Mutating a minibinder against tRNA pseudouridine synthase C

The starting design is a helical minibinder of 67 residues that rests against several strands and nearby loops of its target, tRNA pseudouridine synthase C from Gammaproteobacteria. All structures and binding effects described here are computed predictions, not laboratory measurements.

Target sequence: MNNEPKIIFEDDQLLAAYKPEGWLVHRSEIDRYENRILLQYLRDLCGQYLYPVHRLDKPTSGVIIFGKSGEIAAQLQRQLESDNSVKKYLAVCRGHCLEQGFIDYPLPPVADFKHQRKRPRAELPRQPAITLYRRLDTIELPYEVDKYPTSRYSLVEIQLKTGRRHQIRRHFKHLHHPLIGCPKYGKSSHNRFFAQQFGIERLLLHAIQLEINHPIMEKRLTINSTPKGNFLELIEKLKWDDHFRKSESKS

Starting binder sequence: MARKLTEEEIIEALKIVLKIFKAFTNGDTEGIDKEYEKLRRLVSRENMPRIPELIKKGKWPEELKKR

Computed backbone of the complex, before any changes:
Amino acid sequence: MNNEPKIIFEDDQLLAAYKPEGWLVHRSEIDRYENRILLQYLRDLCGQYLYPVHRLDKPTSGVIIFGKSGEIAAQLQRQLESDNSVKKYLAVCRGHCLEQGFIDYPLPPVADFKHQRKRPRAELPRQPAITLYRRLDTIELPYEVDKYPTSRYSLVEIQLKTGRRHQIRRHFKHLHHPLIGCPKYGKSSHNRFFAQQFGIERLLLHAIQLEINHPIMEKRLTINSTPKGNFLELIEKLKWDDHFRKSESKS
Amino acid sequence: MARKLTEEEIIEALKIVLKIFKAFTNGDTEGIDKEYEKLRRLVSRENMPRIPELIKKGKWPEELKKR
Repeated sequence: MNNEPKIIFEDDQLLAAYKPEGWLVHRSEIDRYENRILLQYLRDLCGQYLYPVHRLDKPTSGVIIFGKSGEIAAQLQRQLESDNSVKKYLAVCRGHCLEQGFIDYPLPPVADFKHQRKRPRAELPRQPAITLYRRLDTIELPYEVDKYPTSRYSLVEIQLKTGRRHQIRRHFKHLHHPLIGCPKYGKSSHNRFFAQQFGIERLLLHAIQLEINHPIMEKRLTINSTPKGNFLELIEKLKWDDHFRKSESKS
Repeated sequence: MARKLTEEEIIEALKIVLKIFKAFTNGDTEGIDKEYEKLRRLVSRENMPRIPELIKKGKWPEELKKR
């Protein structure tokens, strides 16, 4: 299964790509030993300098965009912070969540304990954070993973109104429906179950759609990335794939 | 000020929530933002976390349960 970055859309102003799970968008001291750096890979692939616009967490897969100039990147950054963009995700969470809902729960900054800067966590202000979701499907599996005789999971579509670090992962923990495969915020017993039963050792969170206004041509771009690899295989195994057949390829 | 929502405020808040969900289903981002701001003004920041709890408990007025 080919799990490397791919260009989804490219013109003179911007590039959109698929980021695989486990790739960094750009180098960081926290993950200094990770050599899979999306920005560098894409620069080499397209032969051109690319400017960061936004990020996906290292374990999150899906669609991401870059500017081909600093000015374009800044325009795109402003869009992504406004109501002029749509950011949709697909995830698998523990339990049967509400059919539709939202989470409006401010989040503290994610800690950075690089030796240059240390501050008490209690003094850091929480930032506004808002996540909307709808449940696409559910499953109840005949396995006792924790104290219940069966285990329950939901496939969810998520739309962000804000973009805080680890926002979806932390919000779904707050909701008591932690994302499957999340080591930091998830439930280890359910993560182990998915690893053992389905071979899933990744965070089940994927950025499926980014919708923006083109910065120059004044047209709307919708850039899609369907789940790939073992995330897609899981969706098919659980018979959740009907949710992705509206514009399906027939190959 | 930690003021309890009145019954009228709860009913109005849940009507706004239904509009948010309809806009979400239809892909209407501007509608989501517009209705969300109405909700925030109606219930204030302190009471906003209580709205998801009311949704979770299923306390919908009869005229809204069909939505």

From its first three helices, the binder surrounds target Phe102 with Val17, Phe21, Tyr36, Leu39, Ile51, Pro52 and Ile55. Binder Phe24 lies across target Leu132, Tyr133, Arg134 and Gln159. Among the polar contacts, binder Thr25 and Tyr36 hydrogen-bond to target Gln100 and Asp104, respectively. Each trial mutates the running best, which is initially this design, and is judged against it.

Trial 1. Is the M48K variant worth pursuing for binding?

Result: No, it is predicted to bind worse. Met48, in the binder's third helix, rests against target Asp104. Lysine might seem a natural partner for that acid, but the variant cannot be placed reliably on the target, so its contacts offer no explanation.

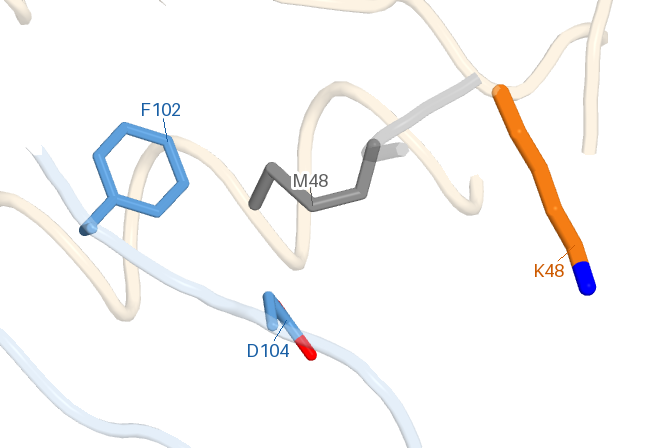
M48K near target Phe102 and Asp104, with the variant overlaid on the earlier pose, the old side chain gray, the new one orange and target residues blue. The close-ups each come from a single predicted structure, whose polar contacts are dashed; the discussion ignores those that don't recur across predictions.

Trial 2. Is F21L+T25I+Y36H+I55V deleterious to binding?

Result: Yes, it is predicted to be deleterious. Binder Phe21, Tyr36 and Ile55, which all touch target Phe102, become smaller, and isoleucine lacks the hydrogen-bonding hydroxyl of Thr25. The variant's placement is uncertain, and no single mutation can be blamed.

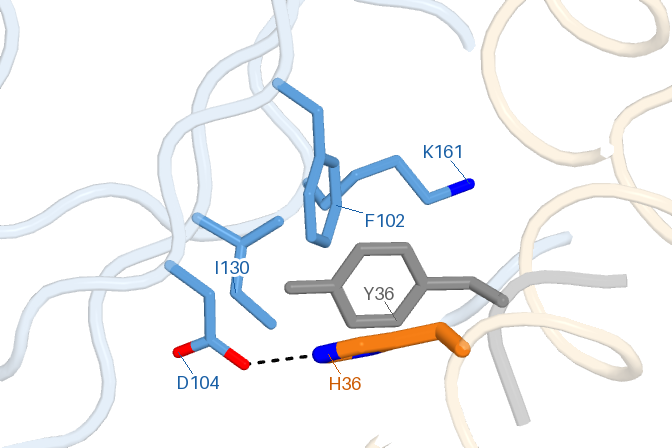
Y36H with target Phe102, Asp104, Ile130 and Lys161.

Trial 3. True or false: relative to the running best, F24L would favor binding.

Result: False; it is expected to disfavor binding. Leucine may cover the target patch around Leu132 less fully than the phenyl ring on the binder's first helix does, though no dependable model of the complex confirms this. The starting design remains the running best.

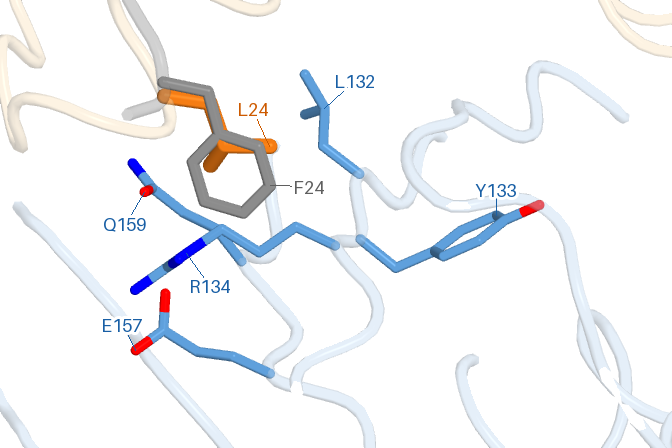
F24L with target Leu132, Tyr133, Arg134, Glu157 and Gln159.

Trial 4. Evaluate P52Q: better binder, worse binder, or equivalent?

Result: A far better predicted binder, and the new running best. Pro52, in the binder's third helix, only leans on target Phe102. Glutamine keeps that contact, reaches target Asp104 and hydrogen-bonds to its backbone. Elsewhere, binder Phe21 gains a backbone hydrogen bond with target Gln100, binder Phe24 reaches target Glu157, and binder Met48 meets Phe102 as Ile51 leaves it. An amide that pairs with exposed backbone is a likely reason for the gain, and removing proline may also ease the helix.

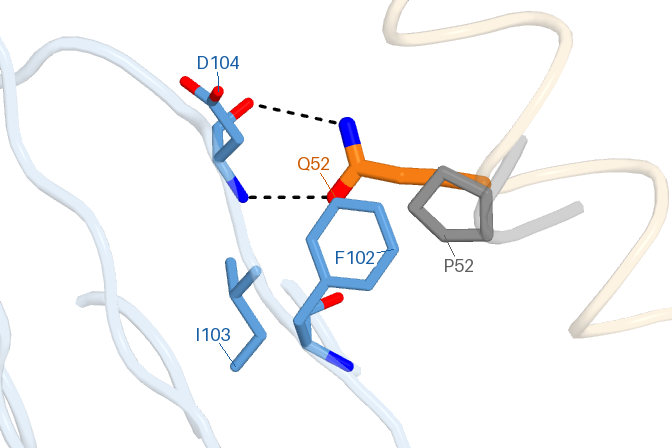
P52Q with target Phe102, Ile103 and Asp104.

Trial 5. Is the T29L variant worth pursuing for binding?

Result: No, its modelled binding is worse. Thr29, in the binder's second helix, touches target Val86. Leucine keeps this and adds target Ser85, while binder Tyr36 settles against target Asp104. The added contacts do not explain the loss, but this site may prefer a polar side chain.

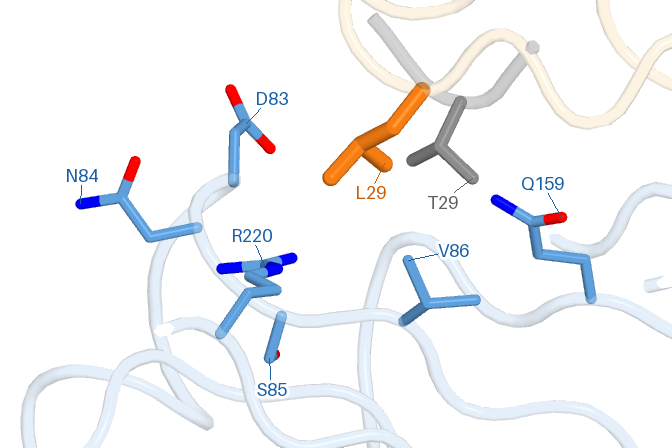
T29L with target Asp83, Ser85, Val86 and Gln159.

Trial 6. Is D33N deleterious to binding?

Result: No; it is predicted to be advantageous, and joins P52Q in the running best. Asp33, in the binder's second helix, forms a salt bridge with target Lys161 but sits close to the negative charge of target Asp83. Neutral asparagine probably relieves that repulsion while holding Lys161 through a hydrogen bond. Binder Thr29 also gains a hydrogen bond to target Gln159.

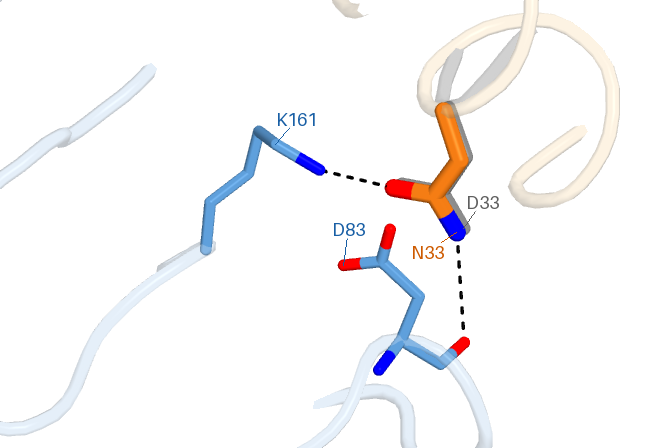
D33N with target Asp83 and Lys161.

Trial 7. True or false: relative to the running best, I55V would favor binding.

Result: False; predicted binding is about the same, so Ile55 stays. This residue of the binder's third helix lies against target Phe102, whereas the shorter valine only grazes Phe102 and target Leu98. Close packing here seems to contribute little.

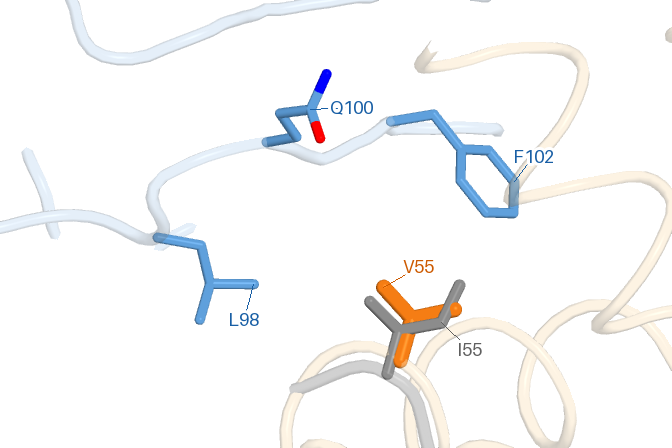
I55V with target Leu98, Gln100 and Phe102.

Trial 8. Evaluate F21W+F24L+I51L+K56G: better binder, worse binder, or equivalent?

Result: A far worse binder in the prediction. Binder Trp21 stays on target Gln100 and Gly101 but loses the backbone hydrogen bond, and binder Leu24 gives up target Glu157, Ile158 and Gln159. Binder positions 51 and 56, in the third helix, make marginal contact at most, before or after. F24L is a suspect because it is unfavorable alone in trial 3, but its share here is unknown.

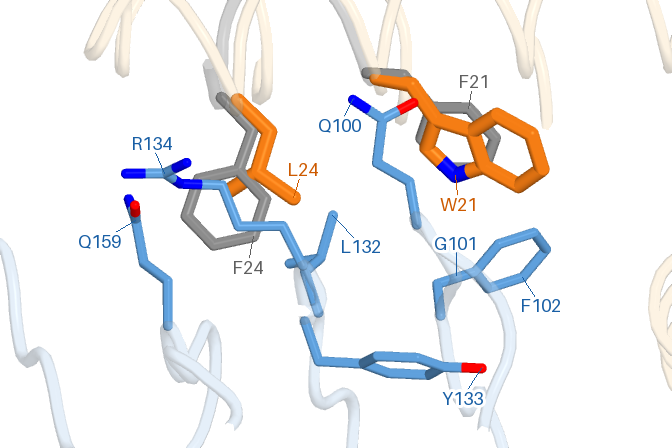
F24L and F21W with target Gln100, Gly101, Leu132, Arg134 and Gln159.

Trial 9. Is the F24W variant worth pursuing for binding?

Result: No, it is predicted to bind far worse. Tryptophan still meets target Leu132, Tyr133, Arg134 and Gln159 but loses Glu157 and Ile158, and the hydrogen bond from binder Thr29 to Gln159 disappears. The double ring is probably too bulky to seat as phenylalanine does.

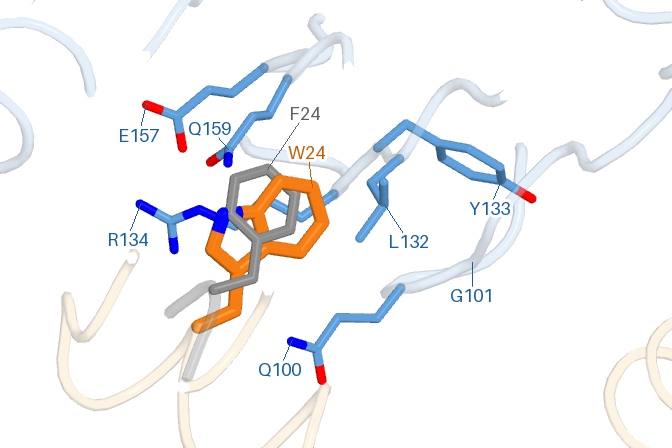
F24W with target Leu132, Tyr133, Arg134, Glu157 and Gln159.

Trial 10. Is R45M deleterious to binding?

Result: No, it is computed to be neutral, and is not kept. Arg45, in the binder's third helix, only brushes target Pro106 and Pro128, and methionine finds no lasting contact. In this pose there is apparently little to lose.

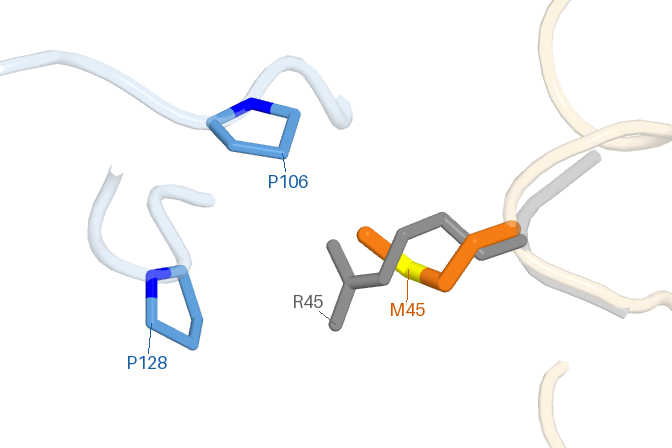
R45M with target Pro106 and Pro128.

Trial 11. True or false: relative to the running best, R40Y would favor binding.

Result: False; binding is expected to be essentially unaffected, and Arg40 stays. From the binder's second helix, the arginine forms a salt bridge with target Asp104, while tyrosine makes no persistent contact. The bridge seems dispensable, perhaps because water competes well for both charges.

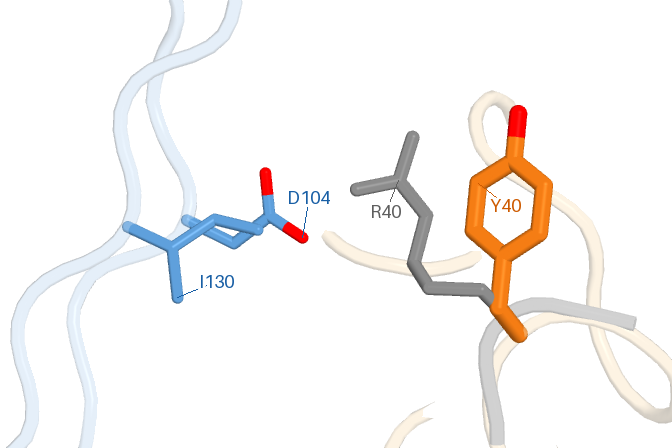
R40Y with target Asp104 and Ile130.

Trial 12. Evaluate F21L+N33G+Y36F+R45V: better binder, worse binder, or equivalent?

Result: A far worse predicted binder. Binder positions 21, 33 and 36 lose their hydrogen bonds to target Gln100, Lys161 and Asp104, respectively, as does binder Thr29 to target Gln159. The binder's Leu21 and Phe36 keep their packing, but Gly33 scarcely reaches target Asp83 and Val45 has no stable partner. The combined loss of polar contacts is a plausible cause, and glycine may also loosen the helix.

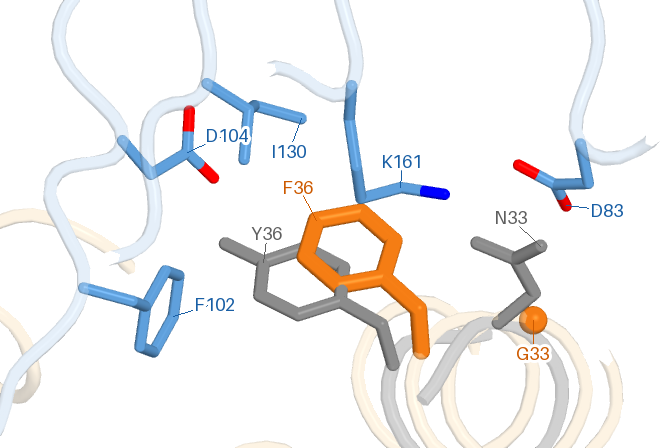
Y36F and N33G with target Asp83, Phe102, Asp104, Ile130 and Lys161.

Trial 13. Is the F24Y variant worth pursuing for binding?

Result: Not for binding, which is predicted to be about unchanged, so the binder keeps Phe24. Tyrosine covers much the same patch and hydrogen-bonds to both the backbone and side chain of target Glu157, while losing target Ile158. The new bonds may only repay the cost of taking the hydroxyl out of water.

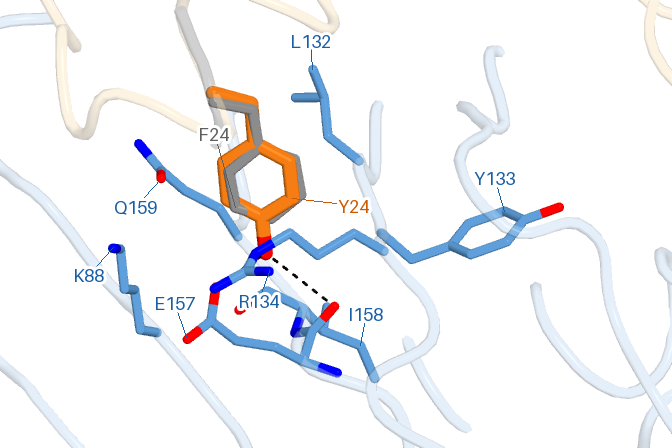
F24Y with target Leu132, Tyr133, Arg134, Glu157 and Gln159.

Trial 14. Is Y36H deleterious to binding?

Result: No, its modelled effect is neutral, and the running best stands. In the binder's second helix, histidine keeps tyrosine's contacts with target Phe102 and Lys161 but loses Ile130 and the hydrogen bond to Asp104. Binder Val17, Met48 and Gln52 stop packing against Phe102. In exchange, Gln52 bonds to that residue's backbone and touches target Ile103, and binder Ile20 meets target Leu132. Gains and losses appear to cancel.

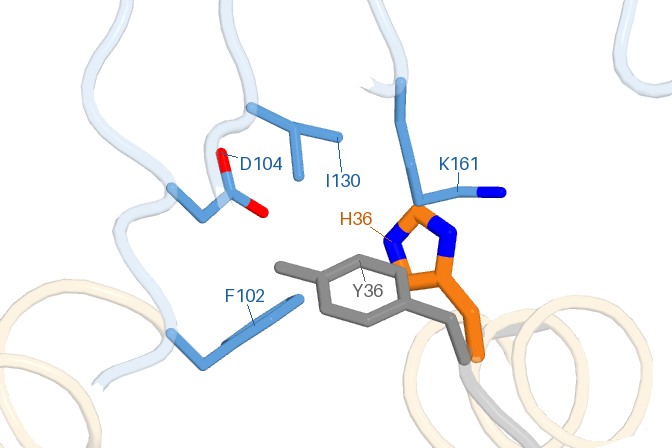
Y36H with target Phe102, Asp104, Ile130 and Lys161.

Trial 15. True or false: relative to the running best, F21L+T29N+Y36H+E63T would favor binding.

Result: True, as predicted binding improves, and all four mutations are carried forward. Binder Asn29 retains threonine's contact with target Val86 and hydrogen bond to Gln159, and adds a bond to the backbone of target Asp83. Binder Leu21 stays on target Gln100 and Gly101 without the backbone bond, and binder His36 again holds target Phe102 and Lys161. Position 63, in the binder's fourth helix, stays off the interface.

Elsewhere, binder Ile20 gains target Phe102 and Leu132, and binder Arg45 forms a salt bridge with target Asp104. Binder Thr25 loses its bond to Gln100, and binder Met48 and Gln52 lose their packing against Phe102. The new bond from Asn29 is an appealing explanation, but no variant isolates it.

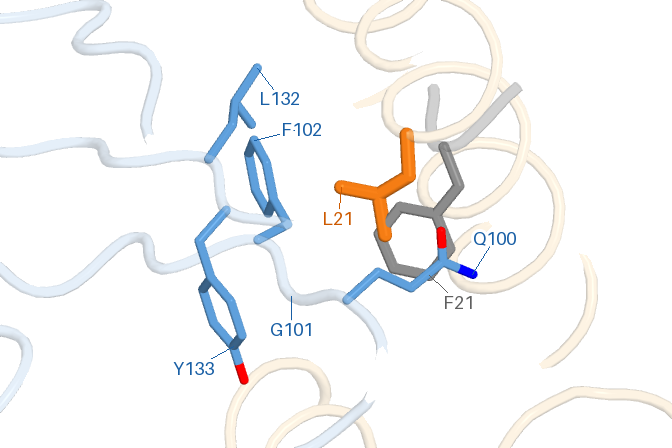
F21L with target Gln100, Gly101, Phe102, Leu132 and Tyr133.

Trial 16. Evaluate I20Y: better binder, worse binder, or equivalent?

Result: A far worse binder as modelled. From the binder's first helix, tyrosine touches target Phe102 and Leu132 just as isoleucine does. However, binder Phe24, Ile32 and His36 lose contact with target Glu157, Leu132 and Phe102, respectively, although binder Thr25 regains its bond to target Gln100. The large ring probably crowds its neighbors away from the surface.

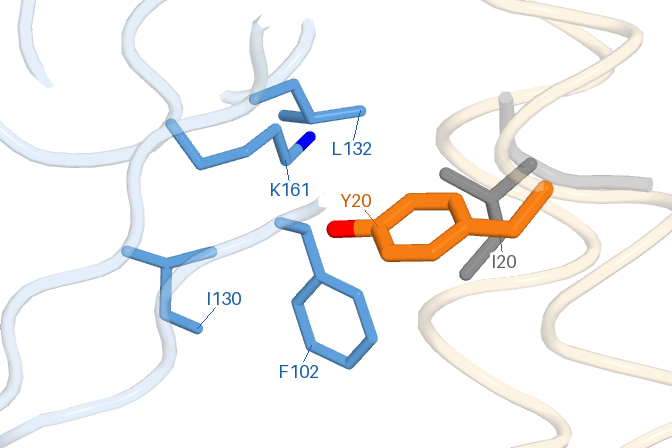
I20Y with target Phe102, Ile130, Leu132 and Lys161.

Trial 17. Is the F24M variant worth pursuing for binding?

Result: Not for binding; the prediction is about the same, and Phe24 stays. Methionine reproduces the ring's contacts with target Leu132 through Arg134 and Glu157 through Gln159, while binder Leu21 gains target Phe102. Reach and fit seem to matter more than aromaticity, since a flexible chain can extend where branched leucine falls short.

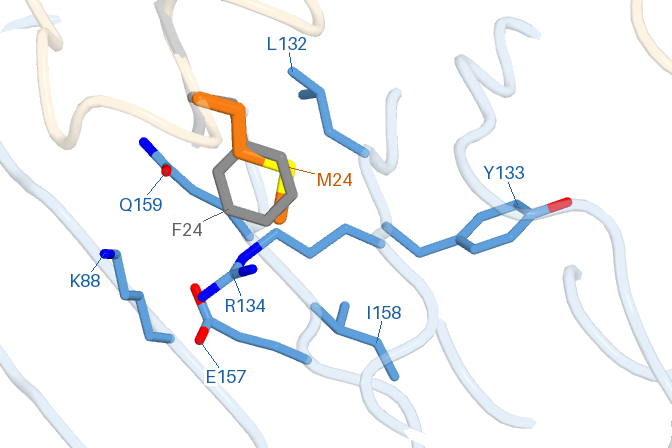
F24M with target Leu132, Tyr133, Arg134, Glu157, Ile158 and Gln159.

Trial 18. Is Q52K deleterious to binding?

Result: Yes, it is predicted to be strongly deleterious. Binder Gln52 hydrogen-bonds to the backbones of target Phe102 and Asp104. Lysine keeps the Asp104 bond and adds a salt bridge there, but loses the Phe102 bond and contact with target Ile103. Binder His36 also leaves target Lys161, while binder Leu21 gains Phe102 and binder Thr25 bonds to target Gln100. An amide can both donate and accept hydrogen bonds, which likely suits this backbone better than lysine's donor-only tip.

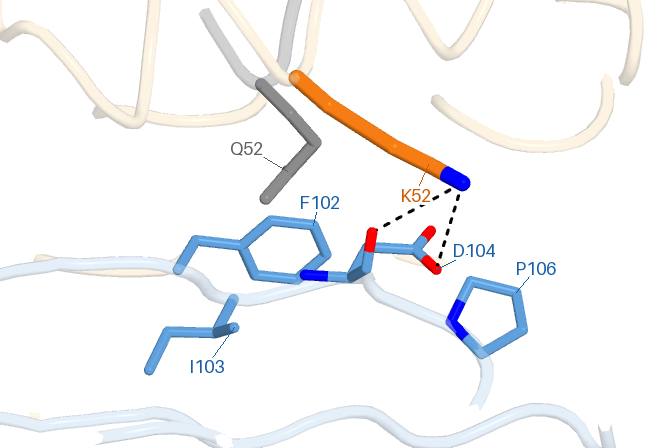
Q52K with target Phe102, Ile103, Asp104 and Pro106.

The best design overall comes from trial 15. It carries F21L+T29N+D33N+Y36H+P52Q+E63T and is predicted to bind far better than the starting design, with a confidently modelled interface.

Final binder sequence: MARKLTEEEIIEALKIVLKILKAFTNGDNEGINKEHEKLRRLVSRENMPRIQELIKKGKWPETLKKR

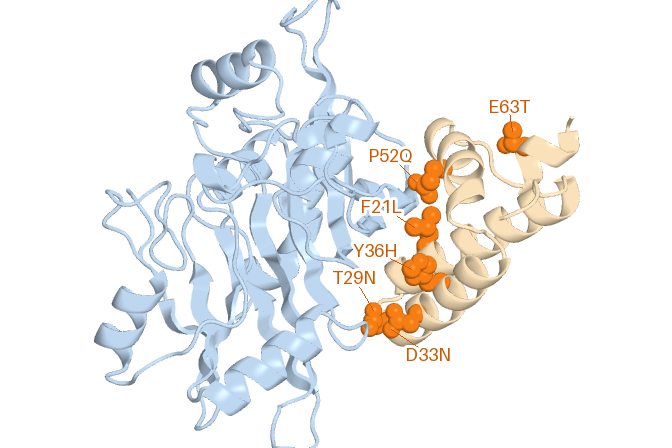
The final complex, with the target pale blue, the binder pale orange and side chains that differ from the start as orange spheres.

Against this target, the predictions favor a hydrophobic center bordered by neutral hydrogen-bonding groups. Binder Val17, Ile20, Ile32, Leu39 and Ile55 cover target Phe102 and Leu132, helped by either tyrosine or histidine at binder position 36. Binder position 24 needs a side chain that spans the strands carrying target Leu132 and Glu157, and phenylalanine, tyrosine and methionine serve about equally.

The clearest polar preference is for glutamine at binder position 52, paired with the backbone of target Phe102 and Asp104. Asparagine is favored at binder position 33, between target Asp83 and Lys161, and threonine or asparagine at binder position 29, the latter supported only in combination.

The predictions argue against tyrosine at binder position 20, leucine or tryptophan at 24, leucine at 29, aspartate at 33, proline at 52, and lysine at 48 or 52. Near target Asp104, they reward a good match to the backbone over simply supplying an opposite charge.